The starting design is a nanobody modelled against the helical face of an Hpt domain-containing protein from Myxococcia. No experiments stand behind these structures or outcomes; all are computed predictions.

Target: MSERKPPIRSTQEDVPDLVQAIDRFVIGLAERIDAIQDAELQASLAELGRLAGALAGDADRLGYPGLALVARNAVSASTDGKRDAVQDAVVELTEIAQRVRQGHRGAA

Starting design: QVQLVESGGALVQPGGSLRLSCAASGFTFPILAARWYRQAPGKEREWVAGMYVRRGKISYEDSVKGRFTISRDDARNTVYLQMNSLKPEDTAVYYCNVQGTKRYWGQGTQVTVSS

Here is the predicted structure of the unmutated complex.
């Protein structure tokens, strides 16, 4: 049997003032993950930490605590300079971002 | 049931070529990244090449750029490392690494570059 992980919805999805911000965040998420992957491949750990830190802040604000946690783990791994830990965090970010897109209302 | 089987390691003269294969089976979820590492006697394992599978984005360790090529065959669920212009310092056990929710490692294949 295949393992399926559920889509992820924002904990703030019913807050009217945040609806547009959440939509823009989810629409742009793939591009942000791509930039983090590029930074990992180039061993640009300072840039990776900056990108992941910004992602964590936005994810917290917009109701994605699981994504924020993994993004903070990526920041910690980049600070430690351990390539394997950074790779693990970036792959986990990639997986969670796909689930966020799957769970977002109006996502295509 | 997840299995990674490397093959293709051999003894080869300097300047020669080898193609390593890593056949992946038993995965029940998508593979997100694939990589090659190597470990020479008495040294730590080092990253050689990697890719993020969906975008096909690839990078190499500086010492192998232009000589090694990582690739993937989706139909066969296999990752390759084409190694050209081999040098004695390329001598190592080469490991395949793939990652989805977890890291998975093969058992390694020996590459020896010697006169």
């Amino acid at each position: 049997m295949s393992e399926r992980k559920p889509p992820i919805r924002s904990t703030q999805e019913d807050v009217p003032d945040l609806v547009q911000a959440i939509d823009r965040f989810v629409i742009g998420l793939a591009e942000r993950i791509d930039a983090i992957q590029d930074a990992e491949l180039q061993a640009s750990l300072a840039e990776l930490g900056r990108l992941a830190g910004a992602l964590a802040g936005d994810a917290d604000r917009l109701g994605y605590p699981g994504l924020a946690l993994v993004a903070r783990n990526a920041v910690s791994a980049s600070t430690d300079g351990k390539r394997d830990a950074v790779q693990d965090a970036v792959v986990e970010l990639t997986e969670i971002a796909q689930r966020v897109r799957q769970g977002h209302r109006g996502a295509a | 049931q997840v299995q990674l089987v490397e093959s293709g390691g051999a003894l080869v003269q300097p300047g020669g070529s080898l193609r390593l294969s890593c056949a992946a089976s038993g995965f029940t979820f998508p593979i997100l990244a694939a990589r090659w590492y190597r470990q020479a006697p008495g040294k730590e394992r080092e990253w050689v090449a990697g890719m993020y599978v969906r975008r096909g984005k690839i990078s190499y360790e500086d010492s192998v750029k232009g000589r090694f090529t990582i690739s993937r065959d989706d139909a066969r669920n296999t990752v390759y490392l084409q190694m050209n212009s081999l040098k004695p310092e390329d001598t190592a056990v080469y490991y395949c690494n793939v990652q989805g929710t977890k890291r998975y490692w093969g058992q390694g294949t020996q590459v020896t570059v010697s006169s």

Numbering is sequential along each chain. The binder's CDR2 lies along the target helix bearing D34 to L41, while CDR1, CDR3 and the framework meet the helix bearing R83 to E95. Each mutant carries one binder replacement and is compared with the reference, the best design so far.

Problem: G to L at position 100 replaces a CDR3 glycine that grazes the target's V91. Is the mutant predicted to be better, worse or tied?

Solution: Far worse. Leucine also only grazes V91, so contacts do not explain the drop. The loop may need glycine's backbone freedom.

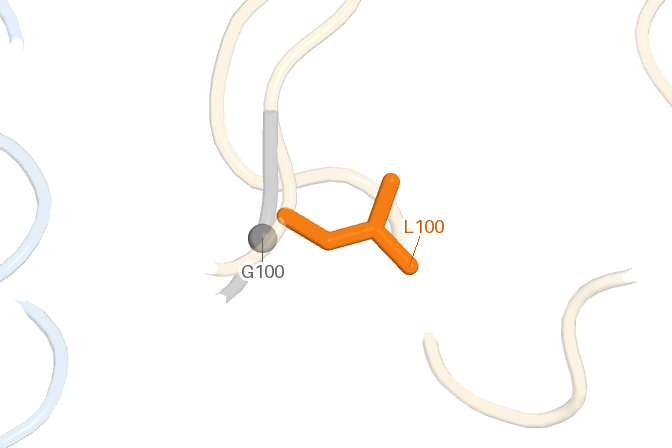
G to L at position 100, with no target residue near enough to draw; close-ups show old side chains gray, new ones orange and target residues blue. Throughout, dashed lines are the polar contacts of just the one model drawn; only those that persist from model to model count as bonds in the text.

Problem: In CDR1, L32 rests against the target's V91 and E95. What would you expect L to D at position 32 to do to binding?

Solution: Probably weaken it. Aspartate keeps V91 but loses E95, and the binder shifts. A negative charge likely sits poorly beside a valine and a glutamate.

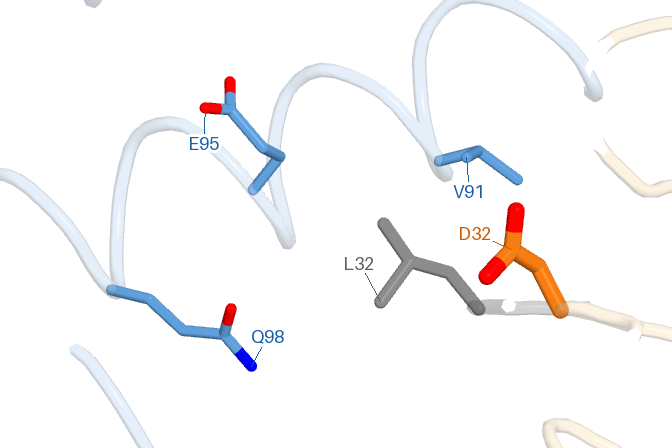
L to D at position 32, with target V91, E95 and Q98.

Problem: In CDR3, Q99 hydrogen-bonds to the target's D88 and leans on V91. Is predicted binding better with Q to L at position 99?

Solution: No, much worse. Leucine retains V91 but cannot hydrogen-bond to D88, suggesting that this position needs a polar group.

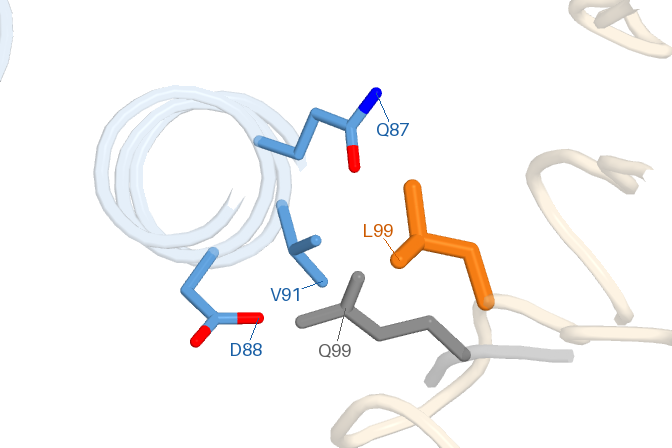
Q to L at position 99, with target Q87, D88 and V91.

Problem: In CDR2, Y52 touches the target's Q37, E40, L41 and V90 and hydrogen-bonds to E40. With Y to H at position 52, is predicted binding better, worse or the same?

Solution: Far worse. The mutant cannot be placed reliably on the target. Histidine's smaller ring may fail to span the two helices.

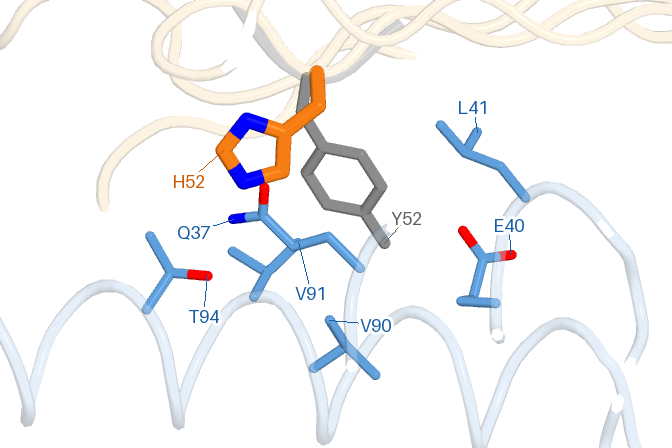
Y to H at position 52, laid onto the reference's pose, with target Q37, E40, L41, V90, V91 and T94.

Problem: In CDR3, R103 forms salt bridges with the target's D84 and D88 and hydrogen-bonds to Q87 and the D84 backbone. True or false: R to K at position 103 strengthens predicted binding.

Solution: True, and this mutant becomes the reference. Lysine engages only D88, while the binder's R35 gains a salt bridge to D88 and its T101 reaches the target's K5. A smaller charged group may let its neighbors settle more favorably.

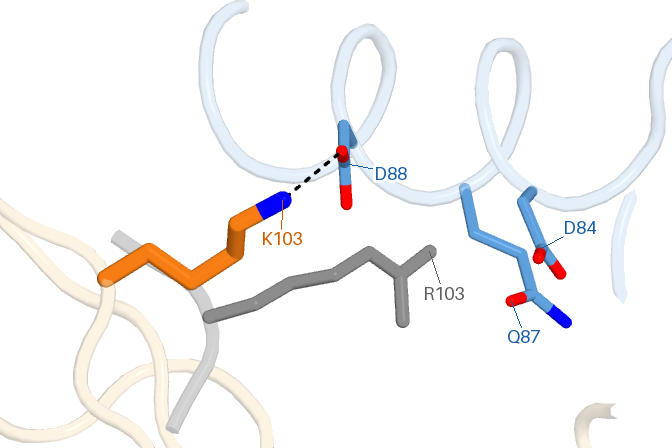
R to K at position 103, with target D84, Q87 and D88.

Problem: Y52 lies against the target's Q37, L41 and V90 and hydrogen-bonds to E40. Does Y to W at position 52 make a weaker or stronger predicted partner?

Solution: Apparently neither, so tyrosine stays. Tryptophan preserves those contacts and adds V91. Either large ring, with its hydrogen-bond donor, seems to serve.

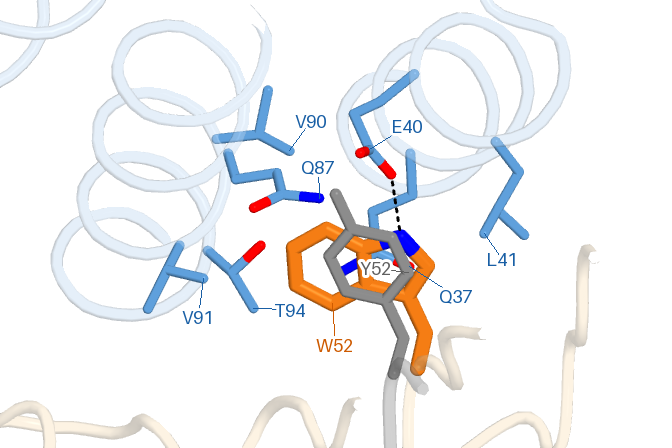
Y to W at position 52, with target Q37, E40, L41, Q87, V90, V91 and T94.

Problem: Y to E at position 52 replaces the same ring, which donates a hydrogen bond to the target's E40. Is the prediction better, worse or a tie?

Solution: Far worse, with no dependable placement. Glutamate probably loses the ring's packing and repels E40.

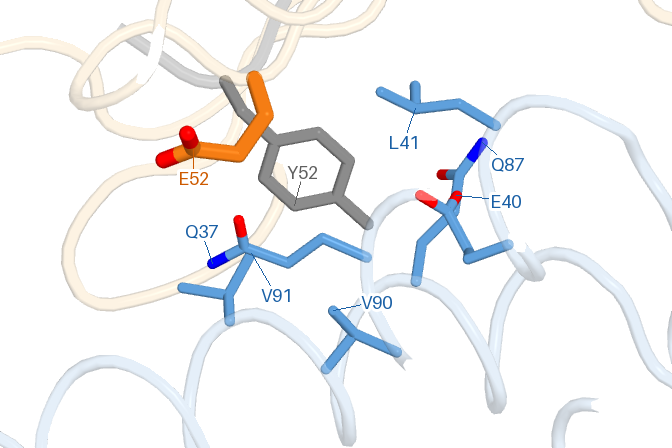
Y to E at position 52, with target Q37, E40, L41, Q87, V90 and V91.

Problem: G100 only skims the target's V91. How would you expect G to V at position 100 to affect binding?

Solution: Probably weaken it greatly. Valine gains no contact, the binder shifts, and its R54 loses a salt bridge to the target's D34. Like leucine, valine may disturb a loop shape that glycine permits.

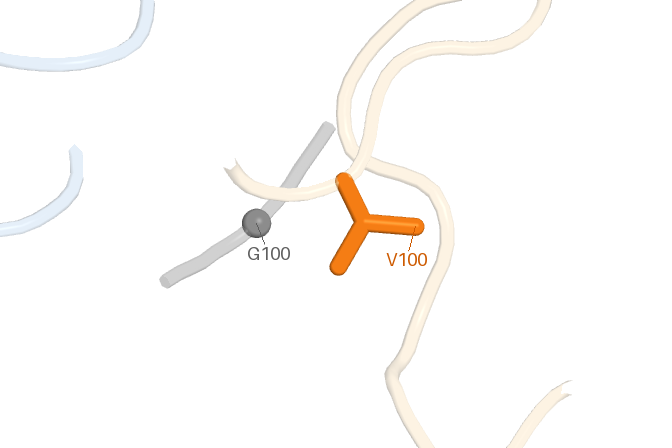
G to V at position 100, with no target residue near enough to draw.

Problem: In CDR3, K102 brushes the target's E3. Does K to E at position 102 improve predicted binding?

Solution: No, it worsens it. Glutamate brushes the target's M1 and S2 instead. The charge reversal plausibly turns attraction to E3 into repulsion.

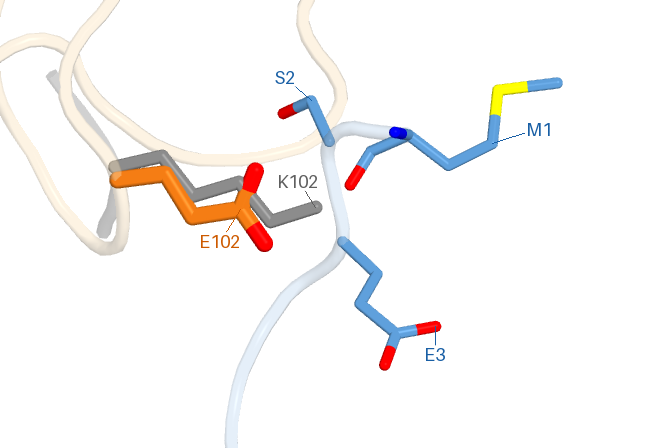
K to E at position 102, with target M1, S2 and E3.

Problem: In the reference, L32 contacts the target's V91, T94 and E95. Is L to I at position 32 predicted to be better, worse or the same?

Solution: Better, and the replacement is carried forward. Isoleucine meets the same residues, so the contacts alone give no explanation. Branching nearer the backbone may fit this helix surface more snugly.

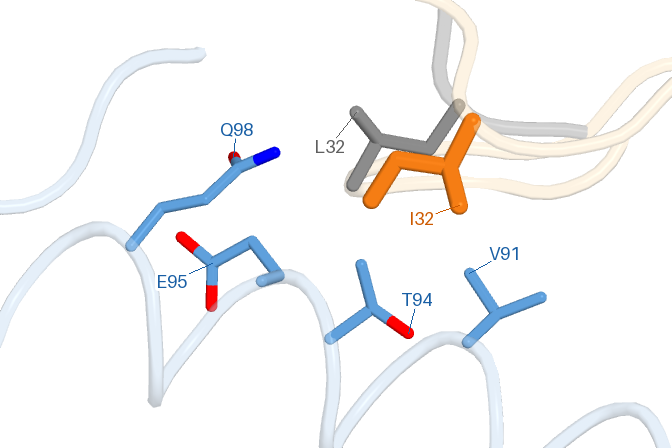
L to I at position 32, with target V91, T94, E95 and Q98.

Problem: In CDR2, S59 touches the target's L41 and hydrogen-bonds to its backbone. True or false: S to F at position 59 strengthens predicted binding.

Solution: False; it weakens. Phenylalanine contacts L41 and Q42 but gives up the hydrogen bond. A small polar residue seems better suited here.

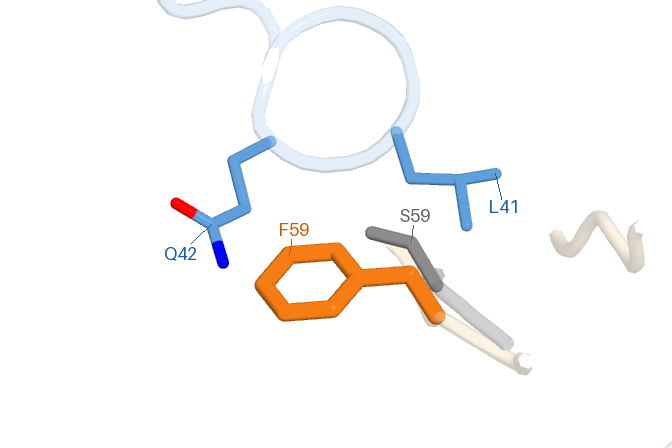
S to F at position 59, with target L41 and Q42.

Problem: I32 sits against the target's V91, T94 and E95. Does I to Q at position 32 give a weaker or stronger predicted partner?

Solution: Weaker, it appears. Glutamine hydrogen-bonds to the target's E95 and Q98 but leaves T94. The new bonds apparently cannot make up for isoleucine's hydrophobic fit.

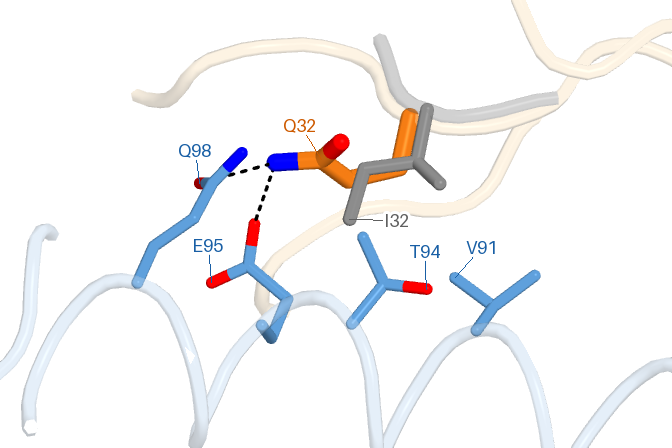
I to Q at position 32, with target V91, T94, E95 and Q98.

Problem: Q to H at position 99 replaces the glutamine that hydrogen-bonds to the target's D88 and touches V91. Would you predict better, worse or a tie?

Solution: A tie, so glutamine stays. Histidine lies against both residues without the hydrogen bond, and the binder's R35 gains a salt bridge to D88. Polarity may matter more here than that particular bond.

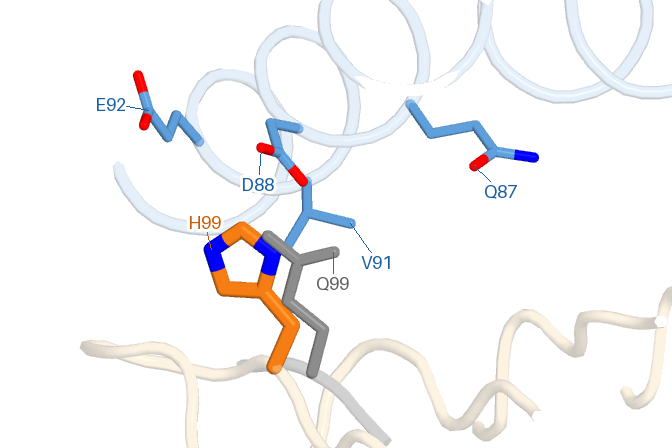
Q to H at position 99, with target Q87, D88, V91 and E92.

Problem: In CDR2, G50 scarcely reaches the target's L41. What would you expect from G to T at position 50?

Solution: Probably stronger binding, and this mutant becomes the reference. Threonine settles against L41, and the binder's Y52 gains packing with the target's E40. The small side chain likely fills a gap.

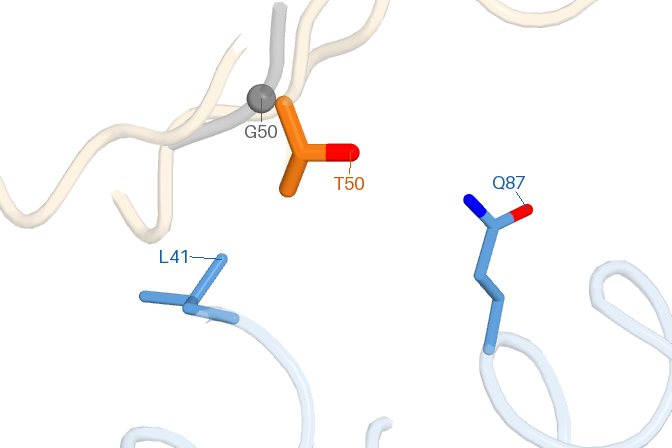
G to T at position 50, with target L41 and Q87.

Problem: I32 still covers the target's V91, T94 and E95. Is predicted binding better with I to T at position 32?

Solution: No, worse. Threonine keeps V91 and T94 and hydrogen-bonds to E95. It branches like isoleucine, but probably offers too little hydrophobic surface.

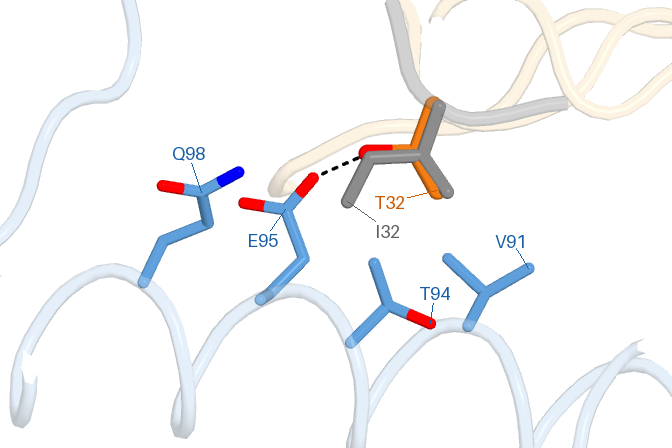
I to T at position 32, with target V91, T94, E95 and Q98.

Problem: I to M at position 32 changes the same contact with the target's V91, T94 and E95. Is predicted binding better, worse or the same?

Solution: Far worse. Methionine touches the same residues, which leaves the size of the drop unexplained. Its flexible, unbranched chain may fit less well, implying that hydrophobicity alone is insufficient.

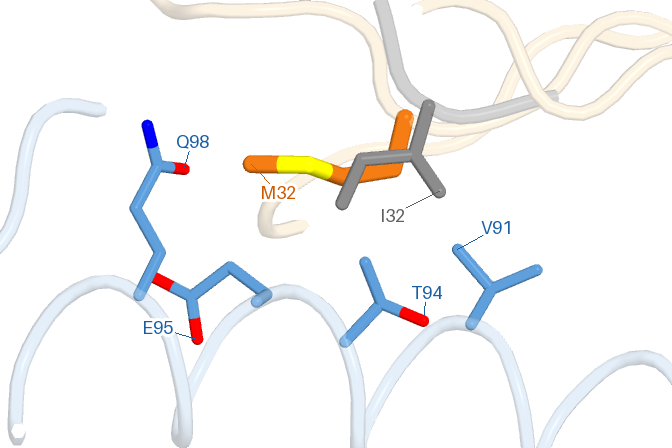
I to M at position 32, with target V91, T94, E95 and Q98.

Problem: Y52 contacts the target's Q37, E40, L41 and V90. True or false: Y to N at position 52 strengthens predicted binding.

Solution: False; it falls sharply, and the mutant's placement is uncertain. Asparagine can donate a hydrogen bond but presumably lacks the reach and surface of a large ring.

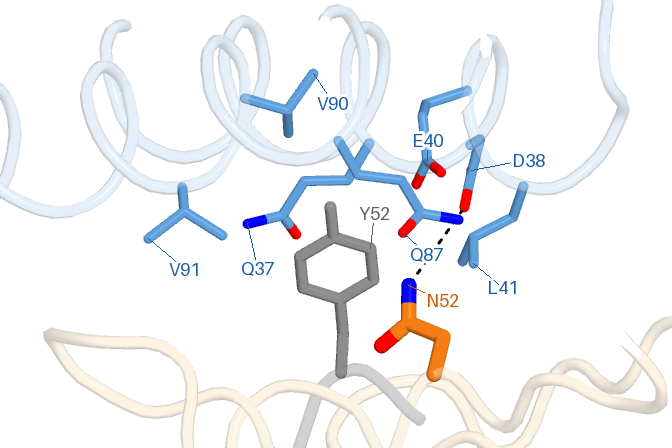
Y to N at position 52, with target Q37, D38, E40, L41, Q87, V90 and V91.

The best design combines K103, I32 and T50. It is predicted to bind far better than the start, with a confidently modelled interface.

Final design: QVQLVESGGALVQPGGSLRLSCAASGFTFPIIAARWYRQAPGKEREWVATMYVRRGKISYEDSVKGRFTISRDDARNTVYLQMNSLKPEDTAVYYCNVQGTKKYWGQGTQVTVSS

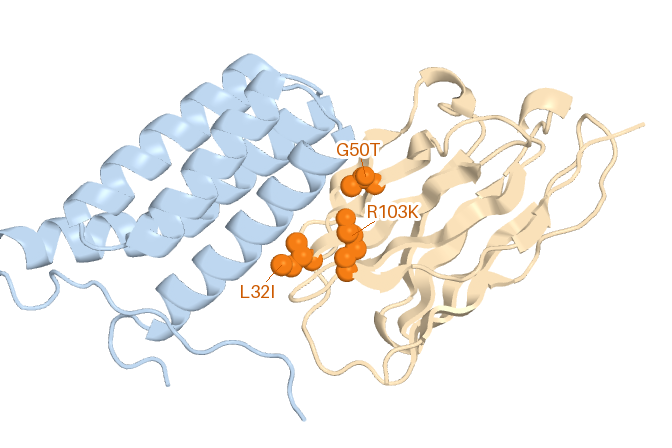
The final complex, with the target pale blue, the binder pale orange and side chains that differ from the start as orange spheres.

Against this target, the predictions favor a large aromatic hydrogen-bond donor at binder position 52, between the helices, and isoleucine at 32, over the target's V91, T94 and E95. Near the target's L41, they favor threonine over glycine at 50 and serine over phenylalanine at 59.

Around this core, positive binder residues meet acidic target residues: K103 with D88, K102 with E3, and the untested R45, R54 and R55 with D84, D34 and D38. Position 99 does best with glutamine or histidine, and position 100 with glycine. The predictions argue against acidic residues at 32, 52 or 102, smaller side chains at 52, polar residues or methionine at 32, leucine at 99 and added bulk at 100.